# Fitting a nanobody to a YwqK family antitoxin

A phenylalanine sits in a short loop of this target, just after an aspartate and a glutamate, putting a greasy ring beside negative charges. The protein is a YwqK family toxin-antitoxin system antitoxin from Nocardiopsaceae, possibly just one domain of it.

Target sequence: MKRVRDDEVDGDEFGTLLYEGEPFTGEVVEAAPSGQIISLMTYKDGYEDGPWLEWYPDGSPRIEGQNVFGKGAVGRWREWYSNGQLAKDQEFDERGNEISRRQWDEDGNLVEDVMYRK

Starting nanobody: QVQLQESGGGLVQAGDSLRLSCAASGRTSDIAYMGWFRQAPGKEREFVAASASSTRYADSVKGRFTISRNNAKNTVYLQMNSLKPEDTAVYYCVAVVFRGPRRRRIYPSIYYWGQGTQVTVSS

Predicted structure:
């Protein structure tokens, strides 16, 4: 799978990701000044498809999820605070609709717990 | 955090017209663009049309479908003329939010989908 840097790509007004003027298929990585990879975003034909991973500069996870072309987010998506506490835990169905969401504050207290009926 | 409500689907004959609408509510100020996808039985969901400062259409619908948007109402419309049996599908409204301004060259997208509205075109 082709991998390019975030500064080698550009987006149009509809969010289509272009590499050298063409819709991109592969991975886009962003690195902190230290060289630490802080994001890896996967695309197909210029649209999000596959893993979506982000890290804090110290290498700890920030976001973990995945997309499917034409649907957006699917499955489980998690987000953490920089202190390692889970901040958000979402589930999306195979159509790309959010079916549940939990959120916590930085101390680990549950502040939102929502189930959408299906 | 965006909710979509679609309307306007139905059963029609080839050559007829239909108008779909989709109203967005919730955090609508974050919406970058709205549009329509469709999915026929046994097929992948496919792009139909999108509206931002300009419009974009799939080749299969150009000249027959027109997307329009009322920004004050956060509502997008799809006027479907000269319908064909091959247009039969569930039509999904989409609202797309870009994640944040710090990624100016990359537009990480969050997609919000409607429940879908069935359009059936009989021959």
């Amino acid at each position: 799978m082709k991998r390019v840097r975030d500064d080698e790509v550009d987006g149009d007004e509809f969010g289509t990701l272009l590499y050298e003027g063409e819709p991109f298929t592969g991975e886009v990585v962003e690195a902190a000044p230290s060289g630490q990879i802080i994001s890896l975003m996967t695309y197909k034909d210029g649209y999000e498809d596959g893993p979506w991973l982000e890290w804090y500069p110290d290498g700890s996870p920030r976001i973990e999820g995945q997309n499917v072309f034409g649907k957006g987010a699917v499955g489980r998506w998690r987000e953490w605070y920089s202190n390692g506490q889970l901040a958000k835990d979402q589930e999306f169905d195979e159509r790309g609709n959010e079916i549940s969401r939990r959120q916590w504050d930085e101390d680990g207290n549950l502040v939102e717990d929502v189930m959408y009926r299906k | 955090q965006v909710q979509l409500q679609e309307s306007g689907g139905g059963l029609v004959q080839a050559g007829d017209s239909l108008r779909l609408s989709c109203a967005a509510s919730g955090r609508t100020s974050d919406i970058a663009y709205m549009g329509w996808f469709r999915q026929a039985p046994g097929k992948e969901r496919e792009f139909v049309a999108a509206s931002a400062s300009s419009t974009r259409y799939a080749d299969s619908v150009k000249g027959r479908f027109t997307i329009s948007r009322n920004n004050a109402k956060n509502t997008v419309y799809l006027q479907m003329n000269s319908l064909k049996p091959e247009d039969t599908a569930v039509y999904y409204c989409v609202a797309v939010v870009f994640r944040g301004p710090r990624r100016r060259r990359i537009y990480p997208s969050i997609y919000y989908w409607g429940q879908g509205t069935q359009v059936t075109v009989s021959s």

Numbering runs sequentially along each chain rather than following an antibody scheme. Every structure and binding effect here is computed and would need experimental confirmation. Each candidate carries substitutions in the nanobody and is compared with the template, the best design so far.

## Y107V and P108L

What happens when CDR3 takes Y107V and P108L? The candidate ranks far better and becomes the template. The starting design has no reliable pose, but now Leu108 packs against the target's Glu48, Trp52 and Trp77, while Val107 only grazes the surface. Leucine plausibly suits those tryptophan rings, though removing the tyrosine or the rigid proline could matter too.

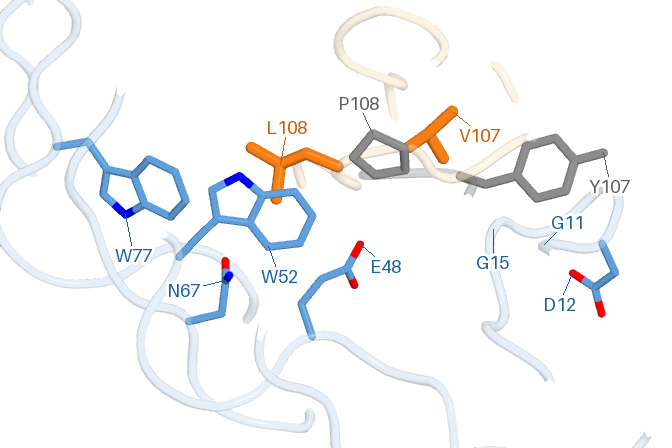
Y107V and P108L near target Gly15, Glu48, Trp52 and Trp77, with old side chains gray, new ones orange and target residues blue. Throughout, dashed lines are the polar contacts of just the one model drawn; the text goes by what most predictions agree on, which may be fewer bonds.

## R102L and L108W

How does CDR3 fare with R102L and L108W? Binding is predicted to weaken sharply. Arg102 forms salt bridges with the target's Glu30 and Glu54 and a hydrogen bond to Ser39, and leucine holds no lasting contact in its place. Trp108 keeps the target's Trp52 but loses Glu48 and Trp77, suggesting a poorer fit. Either loss could be responsible.

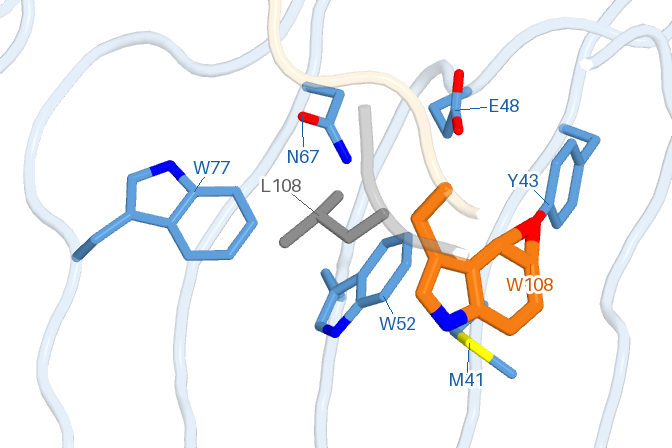
L108W beside target Glu48, Trp52 and Trp77.

## Y111I

Can isoleucine stand in for CDR3's tyrosine, as Y111I? This candidate ranks worse. Both side chains pack on the target's Gly72, and elsewhere a salt bridge to target Asp10 passes from the binder's Arg105 to Arg104. The contacts give no clear explanation, although a flat ring may cover a glycine better than a branched chain does.

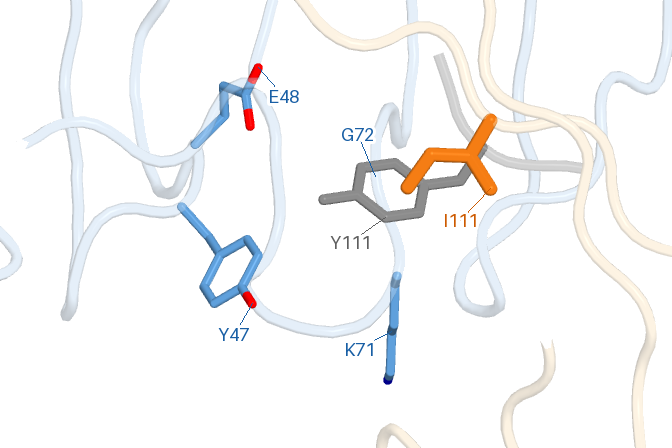
Y111I near target Tyr47, Lys71 and Gly72.

## R56L and R99N

What follows from R56L in CDR2 with R99N in CDR3? The pair is predicted to impair binding. Leu56 still rests on the target's Phe14, but lacks arginine's salt bridge to Asp12 and hydrogen bond to Thr16. Asn99 gives up a salt bridge to target Glu79. Losing these charge pairs probably outweighs any relief from removing a positive charge near target Lys88.

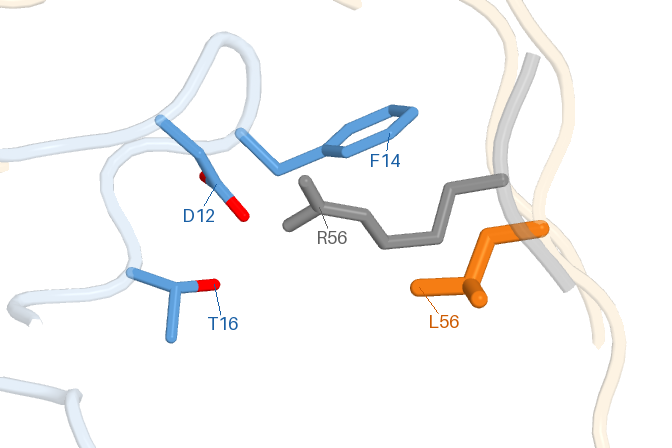
R56L with target Asp12, Phe14 and Thr16.

## R99K, R102L and Y111W

How do R99K, R102L and Y111W combine in CDR3? The result is expected to be a weaker binder. Lys99 preserves the salt bridge to target Glu79, and Trp111 reaches target Tyr47 as well as Gly72. However, Leu102 again drops arginine's polar contacts, and the binder's Ser54 loses its backbone hydrogen bond to target Glu13. R102L is a reasonable suspect, though it is never tested alone.

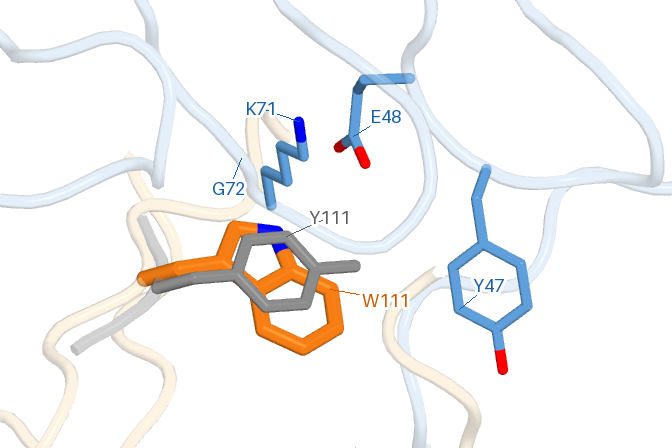
Y111W among target Tyr47, Lys71 and Gly72.

## S53T

Does the extra methyl of S53T matter in CDR2? Predicted binding is essentially unchanged, and the template stays. Thr53 keeps the backbone hydrogen bond to target Glu13 while losing serine's side-chain bond, which therefore appears dispensable.

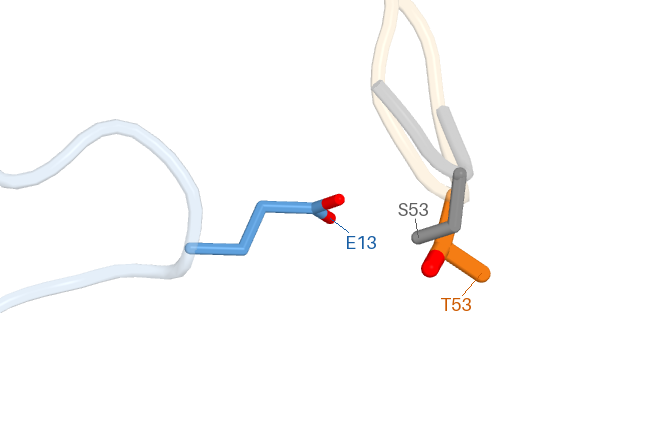
S53T next to target Glu13.

## Y111D

What does a negative charge do in CDR3, through Y111D? The candidate ranks far worse. Tyrosine's packing on target Gly72 gives way to a model with no dependable pose. Aspartate offers little surface for packing, and may also be unwelcome near target Glu48.

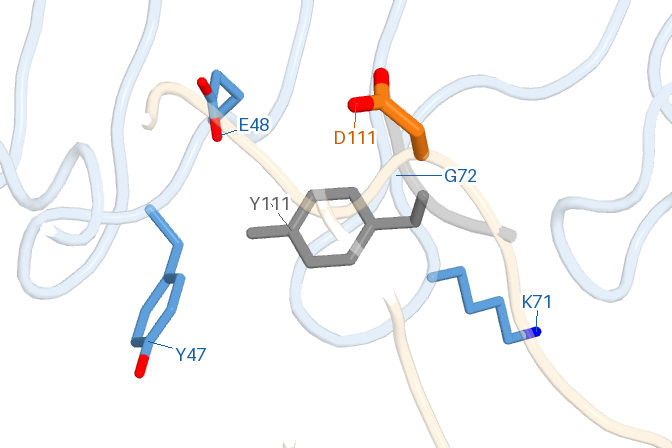
Y111D placed on the template's pose, near target Glu48, Lys71 and Gly72.

## R99Y and Y111M

And the CDR3 pairing of R99Y with Y111M? It is predicted to impair binding greatly. Tyr99 reduces the salt bridge with target Glu79 to a hydrogen bond, while Met111 still touches target Gly72. The lost charge and the lost ring at 111 may both contribute.

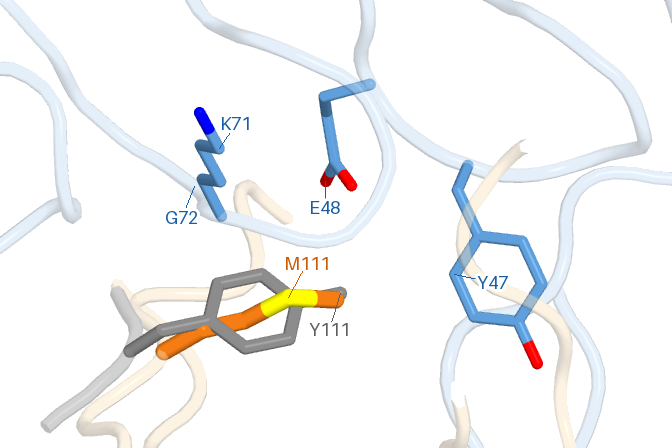
Y111M beside target Tyr47, Lys71 and Gly72.

## S54T

How does CDR2 respond to S54T? The ranking hardly moves, so serine stays. Thr54 retains the backbone and side-chain hydrogen bonds to target Glu13 and adds packing against it. The binder's Arg105 also gains contacts with target Asp10 and Gly11, a reminder that extra contacts need not improve a prediction.

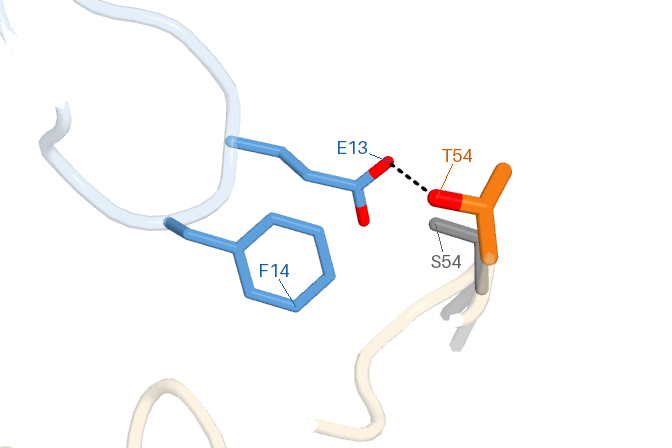
S54T with target Glu13 and Phe14.

## Y33M, I106W and S109Y

What comes of Y33M in CDR1 plus I106W and S109Y in CDR3? A much weaker binder is expected, and its pose is uncertain. In the template, Tyr33 packs on target Phe14 and bonds to its backbone, while Ser109 hydrogen-bonds to target Glu48. Ile106 nestles against the target's Asp6, Val9, Leu17 and Met41. Tryptophan could crowd that largely greasy patch, but the effects cannot be separated.

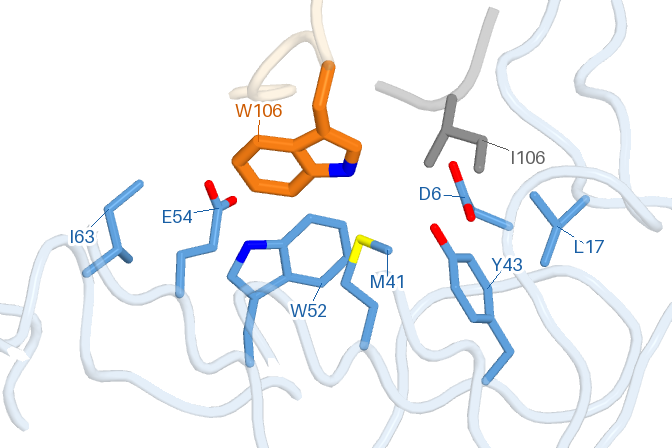
I106W overlaid on the template's pose, among target Asp6, Leu17, Met41 and Tyr43.

## R105H

What is the effect of R105H in CDR3? It is predicted to strengthen binding, and this candidate becomes the template. His105 gives up the salt bridge to target Asp10 and packs on Gly11 instead. Meanwhile the binder's Arg104 gains contacts with target Val9 and Asp10, and its Phe98 meets target Glu13. The compact ring may let the loop settle more comfortably along this strand.

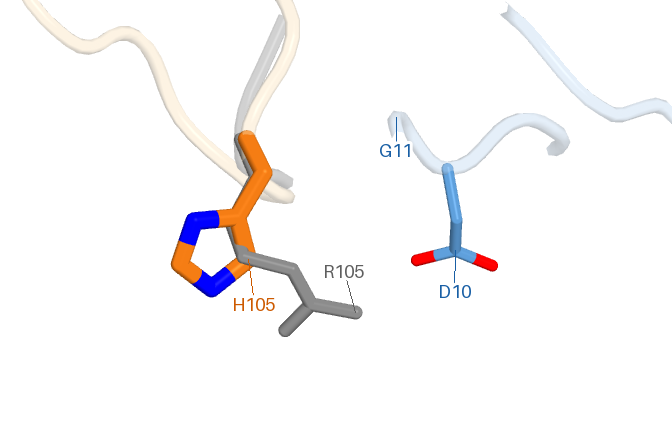
R105H beside target Asp10 and Gly11.

## Y33V and S109Y

Where do Y33V in CDR1 and S109Y in CDR3 lead? The candidate ranks far worse, with no trustworthy pose. The substitutions remove the ring that packs on target Phe14 and the serine that bonds to target Glu48. Both candidates carrying S109Y also replace Tyr33, so either position could explain the drop.

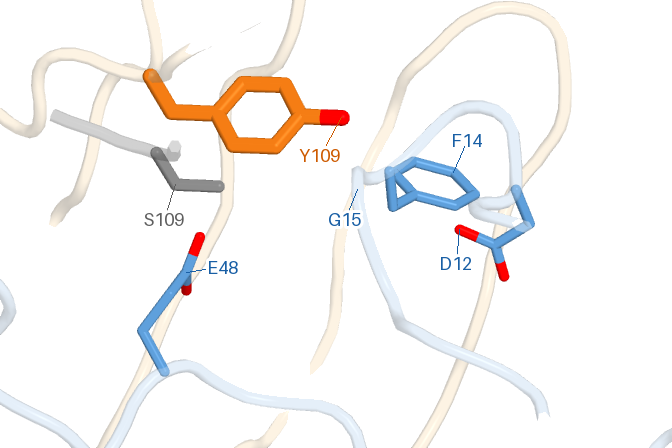
S109Y set onto the template's pose, near target Phe14, Gly15 and Glu48.

## P101T, R104P and S109H

How does CDR3 take P101T, R104P and S109H together? They are predicted to improve binding, and all carry forward into the template. His109 keeps serine's hydrogen bonds to target Glu48, adds one to the Phe14 backbone, and packs on Gly15, Tyr47 and Glu48. Thr101 reaches target Trp52, where proline had no stable contact.

Pro104 gives up arginine's contacts with the target's Asp7, Val9, Asp10 and Gly11, and the binder's Arg102 swaps its salt bridge with target Glu30 for packing. Histidine's ability to both pack and hydrogen-bond is an appealing explanation for the net gain, but credit belongs to the group.

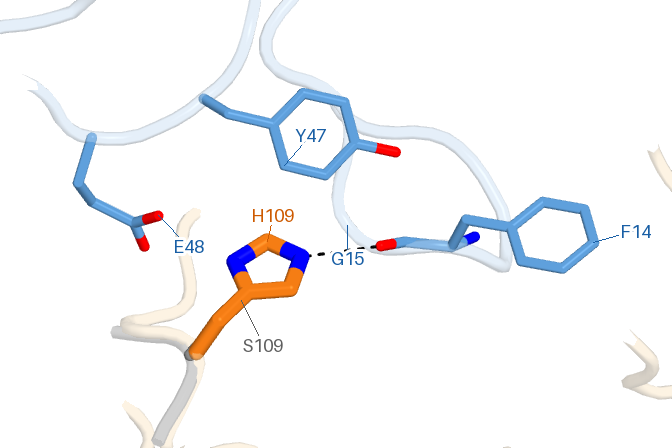
S109H among target Phe14, Gly15, Tyr47 and Glu48.

## R56Y, F98Y and L108F

What about R56Y in CDR2 with F98Y and L108F in CDR3? Predicted binding weakens greatly. Tyr56 contacts the target's Glu13 and Phe14 but abandons Asp12, Thr16 and Tyr47. Tyr98 trades packing on target Gly15 for a bond to the Glu13 backbone, and the binder's Ser53 and Ser54 lose their bonds to Glu13. Phe108 keeps leucine's partners and adds target Asn67, so the disrupted polar network seems the likelier cause.

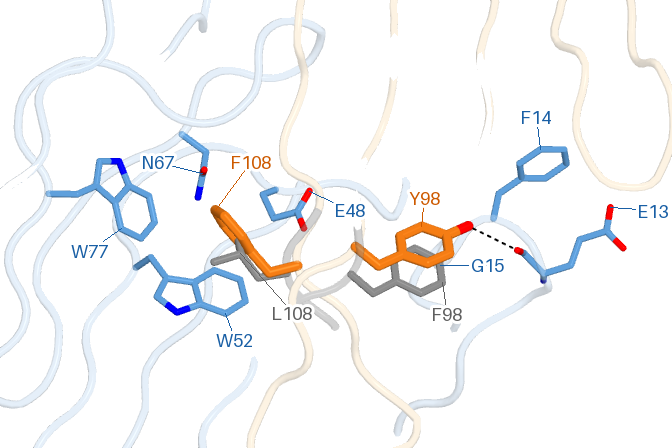
F98Y and L108F with target Glu13, Phe14, Glu48, Trp52 and Trp77.

## T101S, L108F and Y111L

How do T101S, L108F and Y111L play out in CDR3? This candidate is expected to be a far weaker binder. Ser101 slips off target Trp52, Phe108 picks up target Asn67 but loses Trp77, and Leu111 only brushes the target loop from Gly70 to Gly72. The framework's Trp113 also lets go of target Lys71. Packing appears to loosen in several places at once.

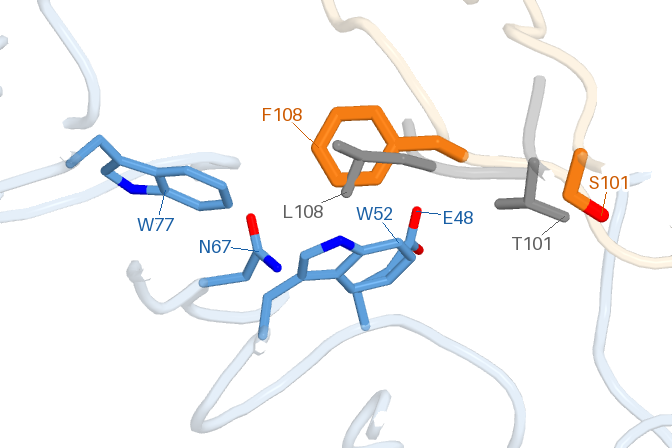
T101S and L108F near target Glu48, Trp52, Asn67 and Trp77.

## The resulting nanobody

The best design combines P101T, R104P, R105H, Y107V, P108L and S109H, all in CDR3. It ranks far better than the start, and its interface is predicted with confidence.

Final sequence: QVQLQESGGGLVQAGDSLRLSCAASGRTSDIAYMGWFRQAPGKEREFVAASASSTRYADSVKGRFTISRNNAKNTVYLQMNSLKPEDTAVYYCVAVVFRGTRRPHIVLHIYYWGQGTQVTVSS

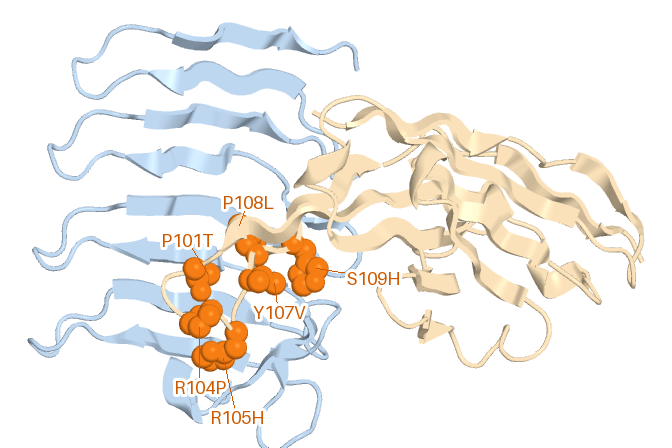
The whole final complex, with the target pale blue, the binder pale orange and side chains that differ from the start as orange spheres.

## What this target wants

The predictions favor a blend of fitted hydrophobic packing and well-placed positive charge. The target's Phe14 is surrounded by the binder's Tyr33, Ala50, Ala52, Arg56 and Phe98, while small hydroxyl-bearing residues at binder positions 53 and 54 hold target Glu13. Aliphatic side chains suit CDR3's greasy contacts: Ile106 on target Val9, Leu17 and Met41, and Leu108 on target Trp52 and Trp77, with Thr101 also touching Trp52. Tyrosine is preferred at 111, over target Lys71 and Gly72.

The binder's arginines at 56, 99, 102 and 103 pair with the target's Asp12, Glu79, Glu54 and Asp6, respectively. Yet not every acid needs a salt bridge: the favored design has histidine at 105 beside target Asp10, and at 109 against target Glu48.

The predictions argue against replacing Tyr111, especially with aspartate. They also disfavor combinations that remove the charge at 56, 99 or 102, put aromatic rings at 106 or 108, or replace Tyr33 while putting tyrosine at 109, although none of those substitutions is tested alone.